Shaping a nanobody against a putative sterol carrier protein

The starting design is a 124-residue nanobody that sits against a largely helical patch of a putative sterol carrier protein from Desulfitobacterium, using both its framework and its CDR loops. Every structure here, and every verdict on binding, is computed rather than measured.

Target: MNSPKALMDDFIKKTEEKAELTSSINGVYQYDFSASDHGVWSVTFENGKAVYKEGEVQDPVVTIKAKFDTFVDFYQGKLNAMSAVMTGKIKIKGNMSAAMKMQQFL

Starting binder: QVQLVESGGGLVQAGGSLRLSCAASGFTVSSYNMAWFRRAPGKEREFVAAILKKGGKTYYTDSVKGRFTISRDHAKNTVSLQMNSLRPEDTAVYYCARVNLNLWMNEDDKNYYWGQGTRVTVSA

Numbering is sequential along each chain and follows no antibody scheme. Residues belong to the binder unless marked as the target's.

Ala35, Phe37, Phe47, Val99 and Leu101 gather around target Met86. Tyr59 lies against target Met82 and Met100, while Asp62 and the backbone of Tyr60 hydrogen-bond to target Asn80. In CDR3, Trp104 rests on target Thr63, Lys65, Lys91 and Lys93, and Glu107 forms a salt bridge with target Lys91. Each mutant is built from and compared with the working design, which changes only when a mutant improves on it.

Does the E107Y mutant gain or lose affinity for the target?

Result: It is predicted to lose affinity. Tyrosine lacks the charge that pairs Glu107 with target Lys91, a plausible cost, but the mutant cannot be placed reliably enough to read its contacts.

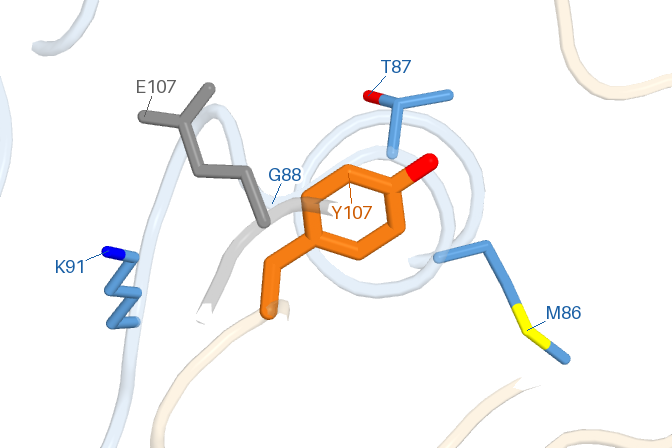
E107Y near target Met86, Thr87 and Lys91, with the old side chain gray, the new one orange and target residues blue. Throughout, dashed lines are the polar contacts of just the one model drawn; only those that persist from model to model count as bonds in the text.

Should we expect N33M+L103D to boost binding?

Result: Yes, a boost is predicted. In CDR1, Asn33 has no lasting contact, whereas Met33 reaches target Met86, a good hydrophobic match. Neither leucine nor aspartate at CDR3 position 103 engages the target steadily here. Thr61 gains a hydrogen bond to target Ser83, and Leu101 loses its packing against target Met86. The credit cannot be divided, and both replacements enter the working design.

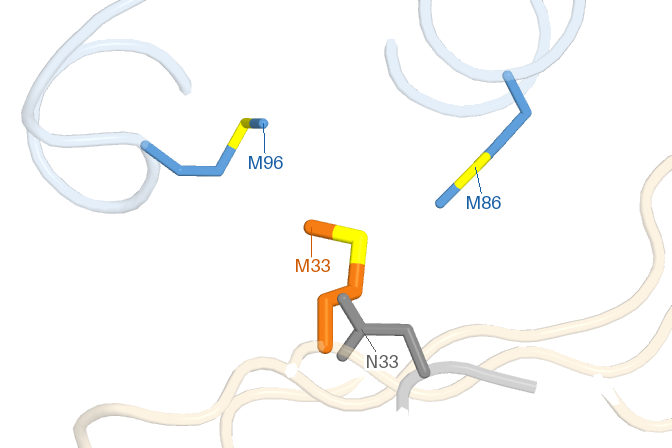
N33M with target Met86 and Met96.

Does the binder bind the target better with Y59W+W104E?

Result: No, predicted binding is far worse. Tryptophan adds bulk where CDR2's Tyr59 meets target Met82 and Met100, and glutamate removes the ring lying along the target's lysines. No dependable arrangement emerges, so either could be responsible.

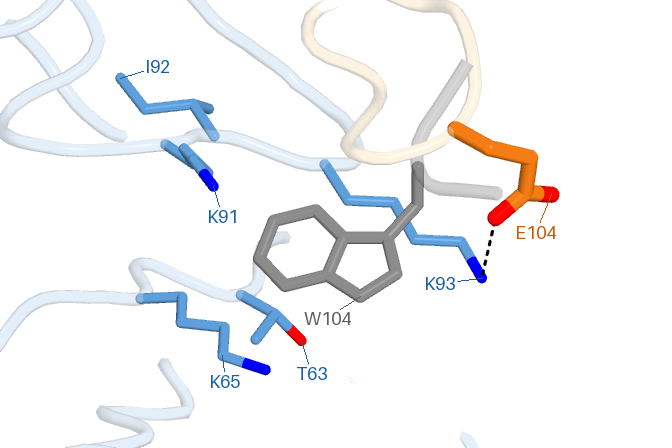
W104E with target Lys65, Lys91 and Lys93.

Could A50Q give the binder a tighter hold on the target?

Result: No, the modelled hold is much looser. Ala50 in CDR2 just grazes target Met86. The mutant's placement is uncertain, but a longer, polar side chain probably fits poorly in this hydrophobic space.

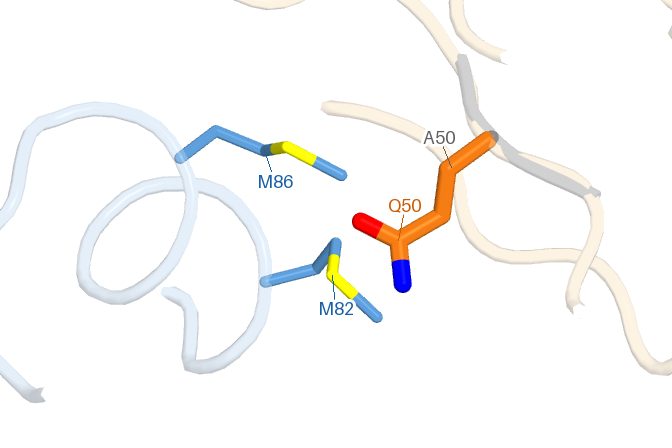
A50Q with target Met82 and Met86.

Does the N111D mutant gain or lose affinity?

Result: Neither; predicted affinity is about the same. This CDR3 position makes no consistent contact as asparagine or aspartate, which may be why the added charge matters little. The working design keeps Asn111.

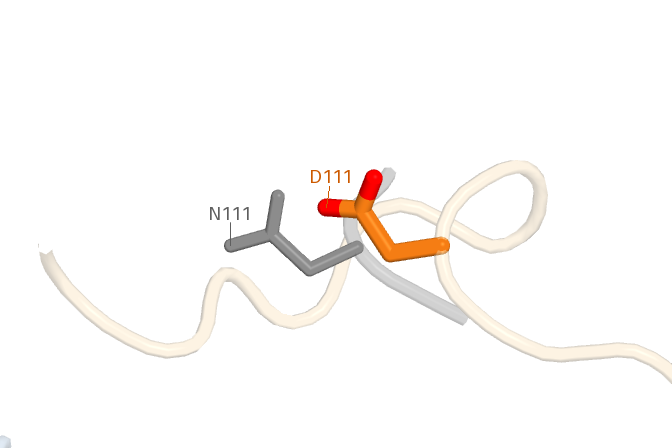
N111D, with no target residue near enough to draw.

Should we expect W104D to boost binding?

Result: No, expect little change. Trp104 spreads over target Thr63, Lys65, Lys91, Ile92 and Lys93, and aspartate gives all of that up, so a broad contact can be dispensable. This also casts suspicion on Y59W in the earlier pair, although aspartate is not glutamate. The working design stays as it is.

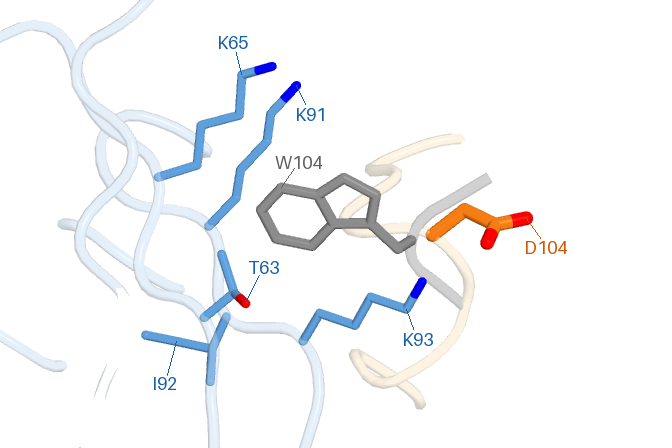
W104D with target Thr63, Lys65, Lys91, Ile92 and Lys93.

Does the binder bind better with N102G+W104D+N111D?

Result: Yes, predicted binding is better. Asn102 brushes target Lys93 and Gly94, while Gly102 lightly meets target Ile92, Gly94 and Met96. Neither new aspartate holds a contact. Since each is neutral alone, glycine is the likely contributor, perhaps by letting CDR3 bend more freely, though a joint effect is possible. All three join the working design.

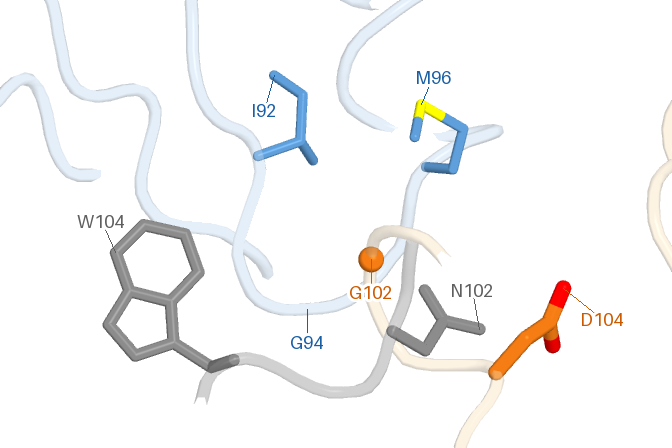
W104D and N102G with target Ile92, Gly94 and Met96.

Could L52F+Y59F+V99L give the binder a tighter hold?

Result: No, a far looser hold is predicted. Leu52 in CDR2 lies against target Met96 and Ser97, Tyr59 against target Met82 and Met100, and Val99 against target Met86. The replacements are all hydrophobic, yet the mutant finds no trustworthy placement. Extra bulk or the missing tyrosine hydroxyl could be the cause.

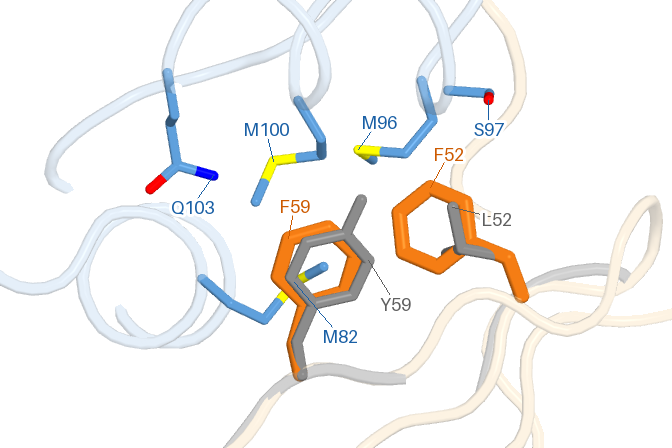
L52F and Y59F with target Met82, Met96, Ser97 and Met100.

Does the V99M+G102T mutant gain or lose affinity?

Result: It is predicted to lose a great deal. Met99 still meets target Met86, but Thr102 drops glycine's light contacts. Leu52 leaves target Ser97 and CDR3's Tyr112 stops pressing on target Met86, although Glu107 picks up target Lys91. Branched threonine may restrict the loop, or methionine may crowd its neighbours.

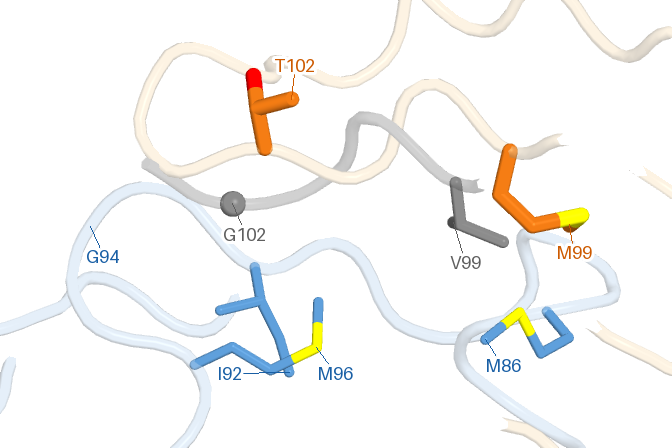
G102T and V99M with target Met86, Ile92, Gly94 and Met96.

Should we expect M33D+L101G+D103F to boost binding?

Result: No, expect a steep decline. Positions 33 and 101 lose their glancing hydrophobic contacts, and the backbone hydrogen bond that Asp103 now makes with target Gly94 disappears. The binder repositions: Phe103 settles on target Val85, Met86, Ile92 and Met96, Met105 reaches target Thr63, Lys65 and Lys93, and Leu52 disengages. The new packing apparently cannot make up for the old arrangement.

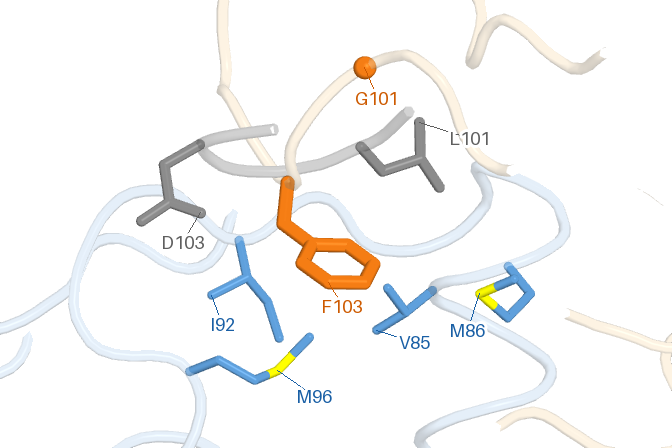
D103F and L101G with target Val85, Met86, Ile92 and Met96.

Does the binder bind better with L101V+Y112L?

Result: No, computed binding is much worse. Val101 sits more closely on target Val85 and Met96 than leucine does. However, Tyr112 both leans on target Met86 and hydrogen-bonds to its backbone, and Leu112 does neither. That loss is the likelier cause, though it is not tested alone.

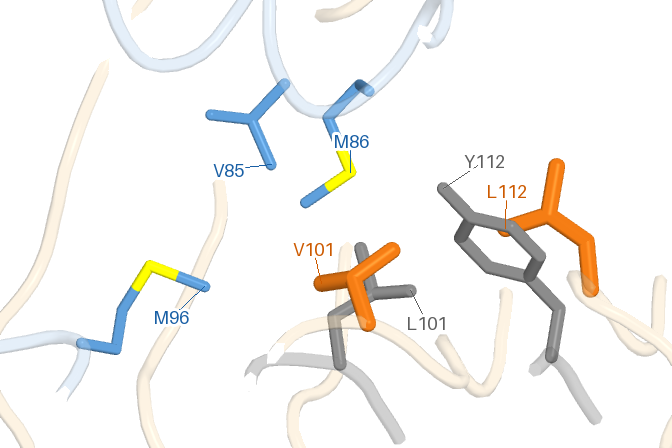
L101V and Y112L with target Val85, Met86 and Met96.

Could M105S give the binder a tighter hold?

Result: Yes, a tighter hold is predicted. Neither side chain at this CDR3 position stays in touch with the target, and Leu52 even loses its contact with target Met96, so these contacts do not explain the gain. Ser105 enters the working design.

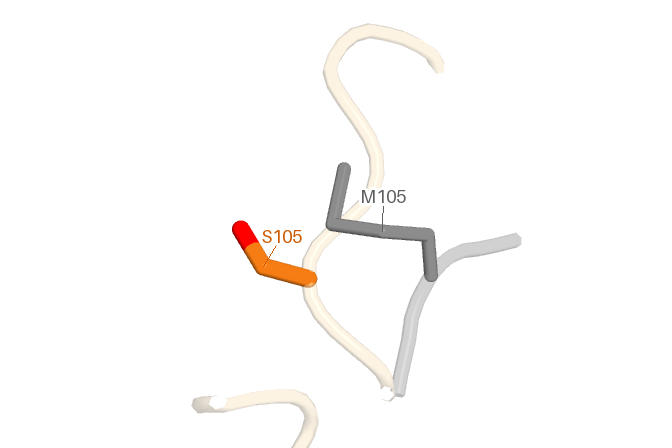
M105S, with no target residue near enough to draw.

Does the A35G+L52Y+Y112L mutant gain or lose affinity?

Result: Predicted affinity falls sharply. Position 35 in CDR1 still skims target Met86, but the binder sits differently. Tyr52 trades target Ser97 for Met96, and Leu112 meets target Thr87 in place of Met86, losing the hydrogen bond. Despite some new packing nearby, Met33, Tyr59 and Tyr60 let go of target Met96, Met100 and Asn80, respectively. No single replacement can be blamed.

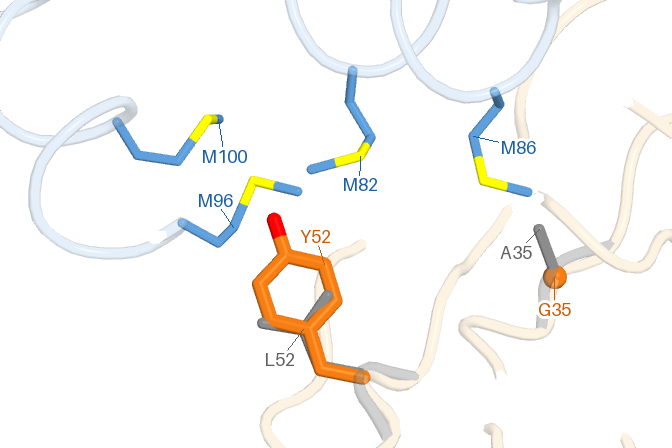
L52Y and A35G with target Met82, Met86, Met96 and Met100.

Should we expect G102Y+D103N to boost binding?

Result: No, expect a large decline. Tyr102 goes beyond glycine's faint contacts, lying against target Val85 and Met96 and hydrogen-bonding to that valine's backbone. But in the working design Asp103 nestles against target Gly94 and hydrogen-bonds to the backbones of target Gly94 and Asn95, and Asn103 keeps none of this. Tyrosine may displace the loop, or asparagine may be a poor substitute.

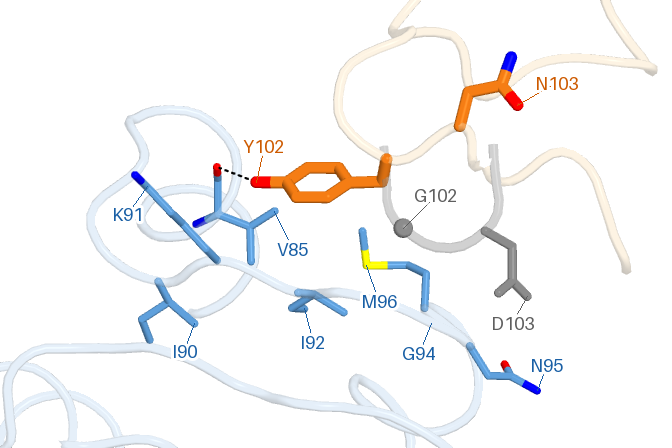
G102Y and D103N with target Val85, Gly94, Asn95 and Met96.

Does the binder bind better with A35R?

Result: No, it is predicted to bind far worse. Ala35 sits just within reach of target Met86, among hydrophobic neighbours. A long, charged arginine probably cannot be accommodated there, though the modelled complex is too uncertain to show it.

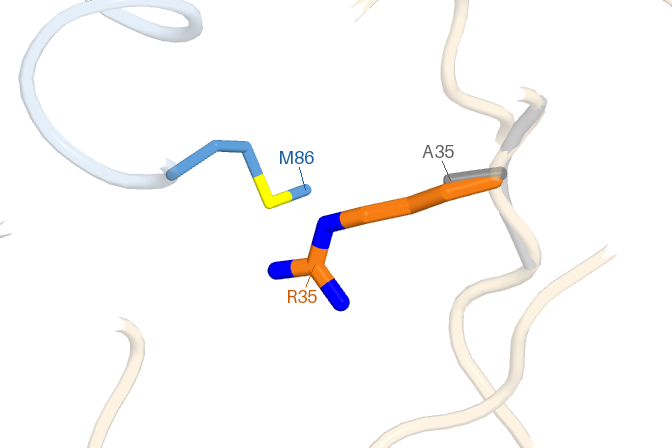
A35R with target Met86.

Could M33N+D103L+E107D give the binder a tighter hold?

Result: No, the computed hold is far looser. Asn33 loses methionine's contacts with target Met86 and Met96, and Leu103 leaves the target's Gly94 loop for its Lys65, Lys91, Ile92 and Lys93. Position 107 is unengaged before and after. The binder moves, bringing Ala50 and Leu101 against target Met86 but breaking hydrogen bonds to target Asn80 and Ser83. Undoing the earlier pair at 33 and 103 is the probable cause.

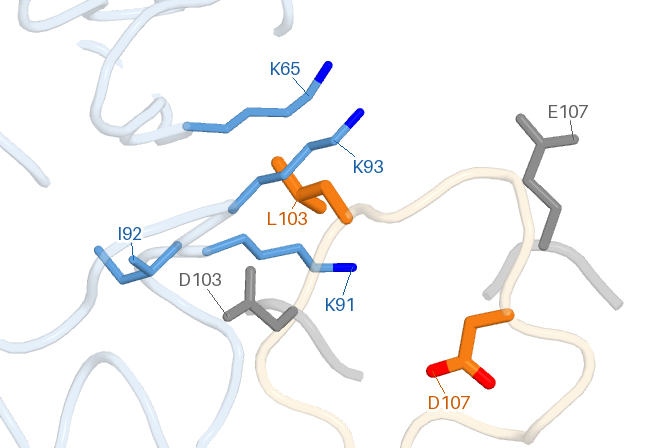
D103L and E107D with target Lys65, Lys91, Ile92 and Lys93.

Does the mutant with D103L alone gain or lose affinity?

Result: It suffers a large predicted loss. Leu103 only brushes target Ile92 and Lys93, the hydrogen bonds to target Gly94 and Asn95 vanish, and Tyr112 loses its packing against target Met86. This isolates Asp103 as important in the working design. Its short, polar side chain probably suits exposed target backbone, to which leucine's cannot hydrogen-bond.

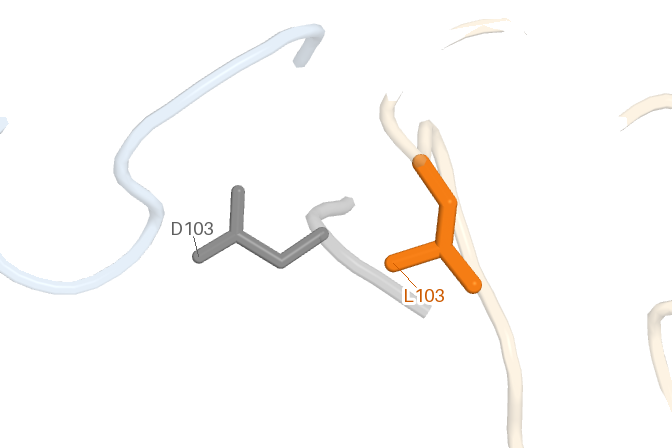
D103L, with no target residue near enough to draw.

Should we expect D103Y to boost binding?

Result: No, expect a severe decline. Tyr103 lies on target Thr63, Lys65 and Lys93, abandoning aspartate's hydrogen bonds. Leu52 and Leu101 gain hydrophobic contacts, but Tyr112 again stops resting on target Met86. Tyrosine can hydrogen-bond, yet it seems too large to take aspartate's place.

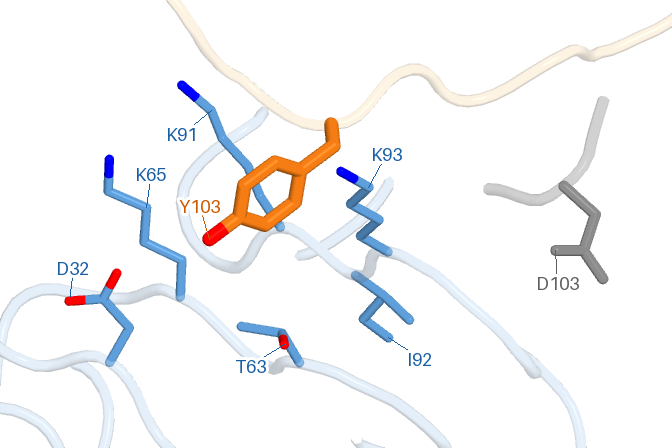
D103Y with target Thr63, Lys65 and Lys93.

Does the binder bind better with A50L+Y112R?

Result: No, modelled binding is much worse. Leu50 presses on target Met82 and Met86, which alanine only grazes. Arg112 keeps the hydrogen bond to target Met86 but lacks tyrosine's packing. Leu101 gains contacts while Met33 and Leu52 lose theirs. Crowding at 50 would agree with A50Q, though the lost ring may also matter.

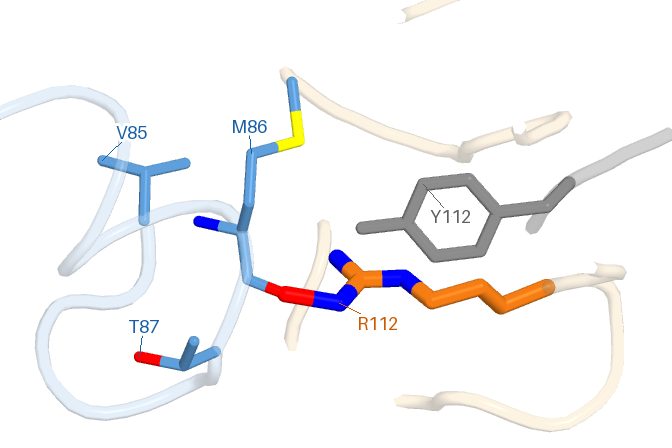
Y112R with target Val85, Met86 and Thr87.

The best design overall is the last working design, N33M+N102G+L103D+W104D+M105S+N111D. It is predicted to bind far better than the start, and its interface is modelled with confidence.

Final binder: QVQLVESGGGLVQAGGSLRLSCAASGFTVSSYMMAWFRRAPGKEREFVAAILKKGGKTYYTDSVKGRFTISRDHAKNTVSLQMNSLRPEDTAVYYCARVNLGDDSNEDDKDYYWGQGTRVTVSA

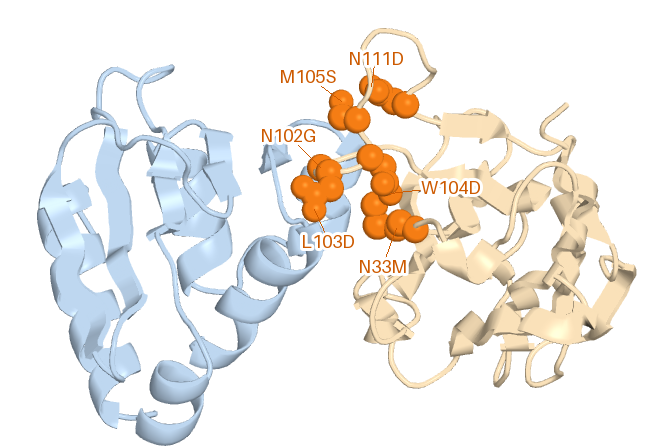
The final complex, with the target pale blue, the binder pale orange and side chains that differ from the start as orange spheres.

The predictions favor a close-fitting hydrophobic cradle for target Met86, built from Met33, Phe37, Phe47, Val99 and Tyr112, with small alanines at 35 and 50. Tyrosine at 112 supplies both packing and a hydrogen bond to the target's backbone. Met33 also reaches target Met96, Tyr59 covers target Met82 and Met100, and Leu52 meets target Ser97. Support for most of these choices comes from contacts and combined replacements, so their separate contributions remain uncertain.

Around that core, the predictions favor well-placed polar groups: Asp103 against the backbone of target Gly94 and Asn95, Thr61 at target Ser83, and Asp62 and the Tyr60 backbone at target Asn80. They lean toward glycine at 102, prefer serine to methionine at 105, and do not require tryptophan at 104. They argue against long polar or charged side chains at 35 and 50, bulky ones at 103, and extra hydrophobic contact that comes at the cost of these hydrogen bonds.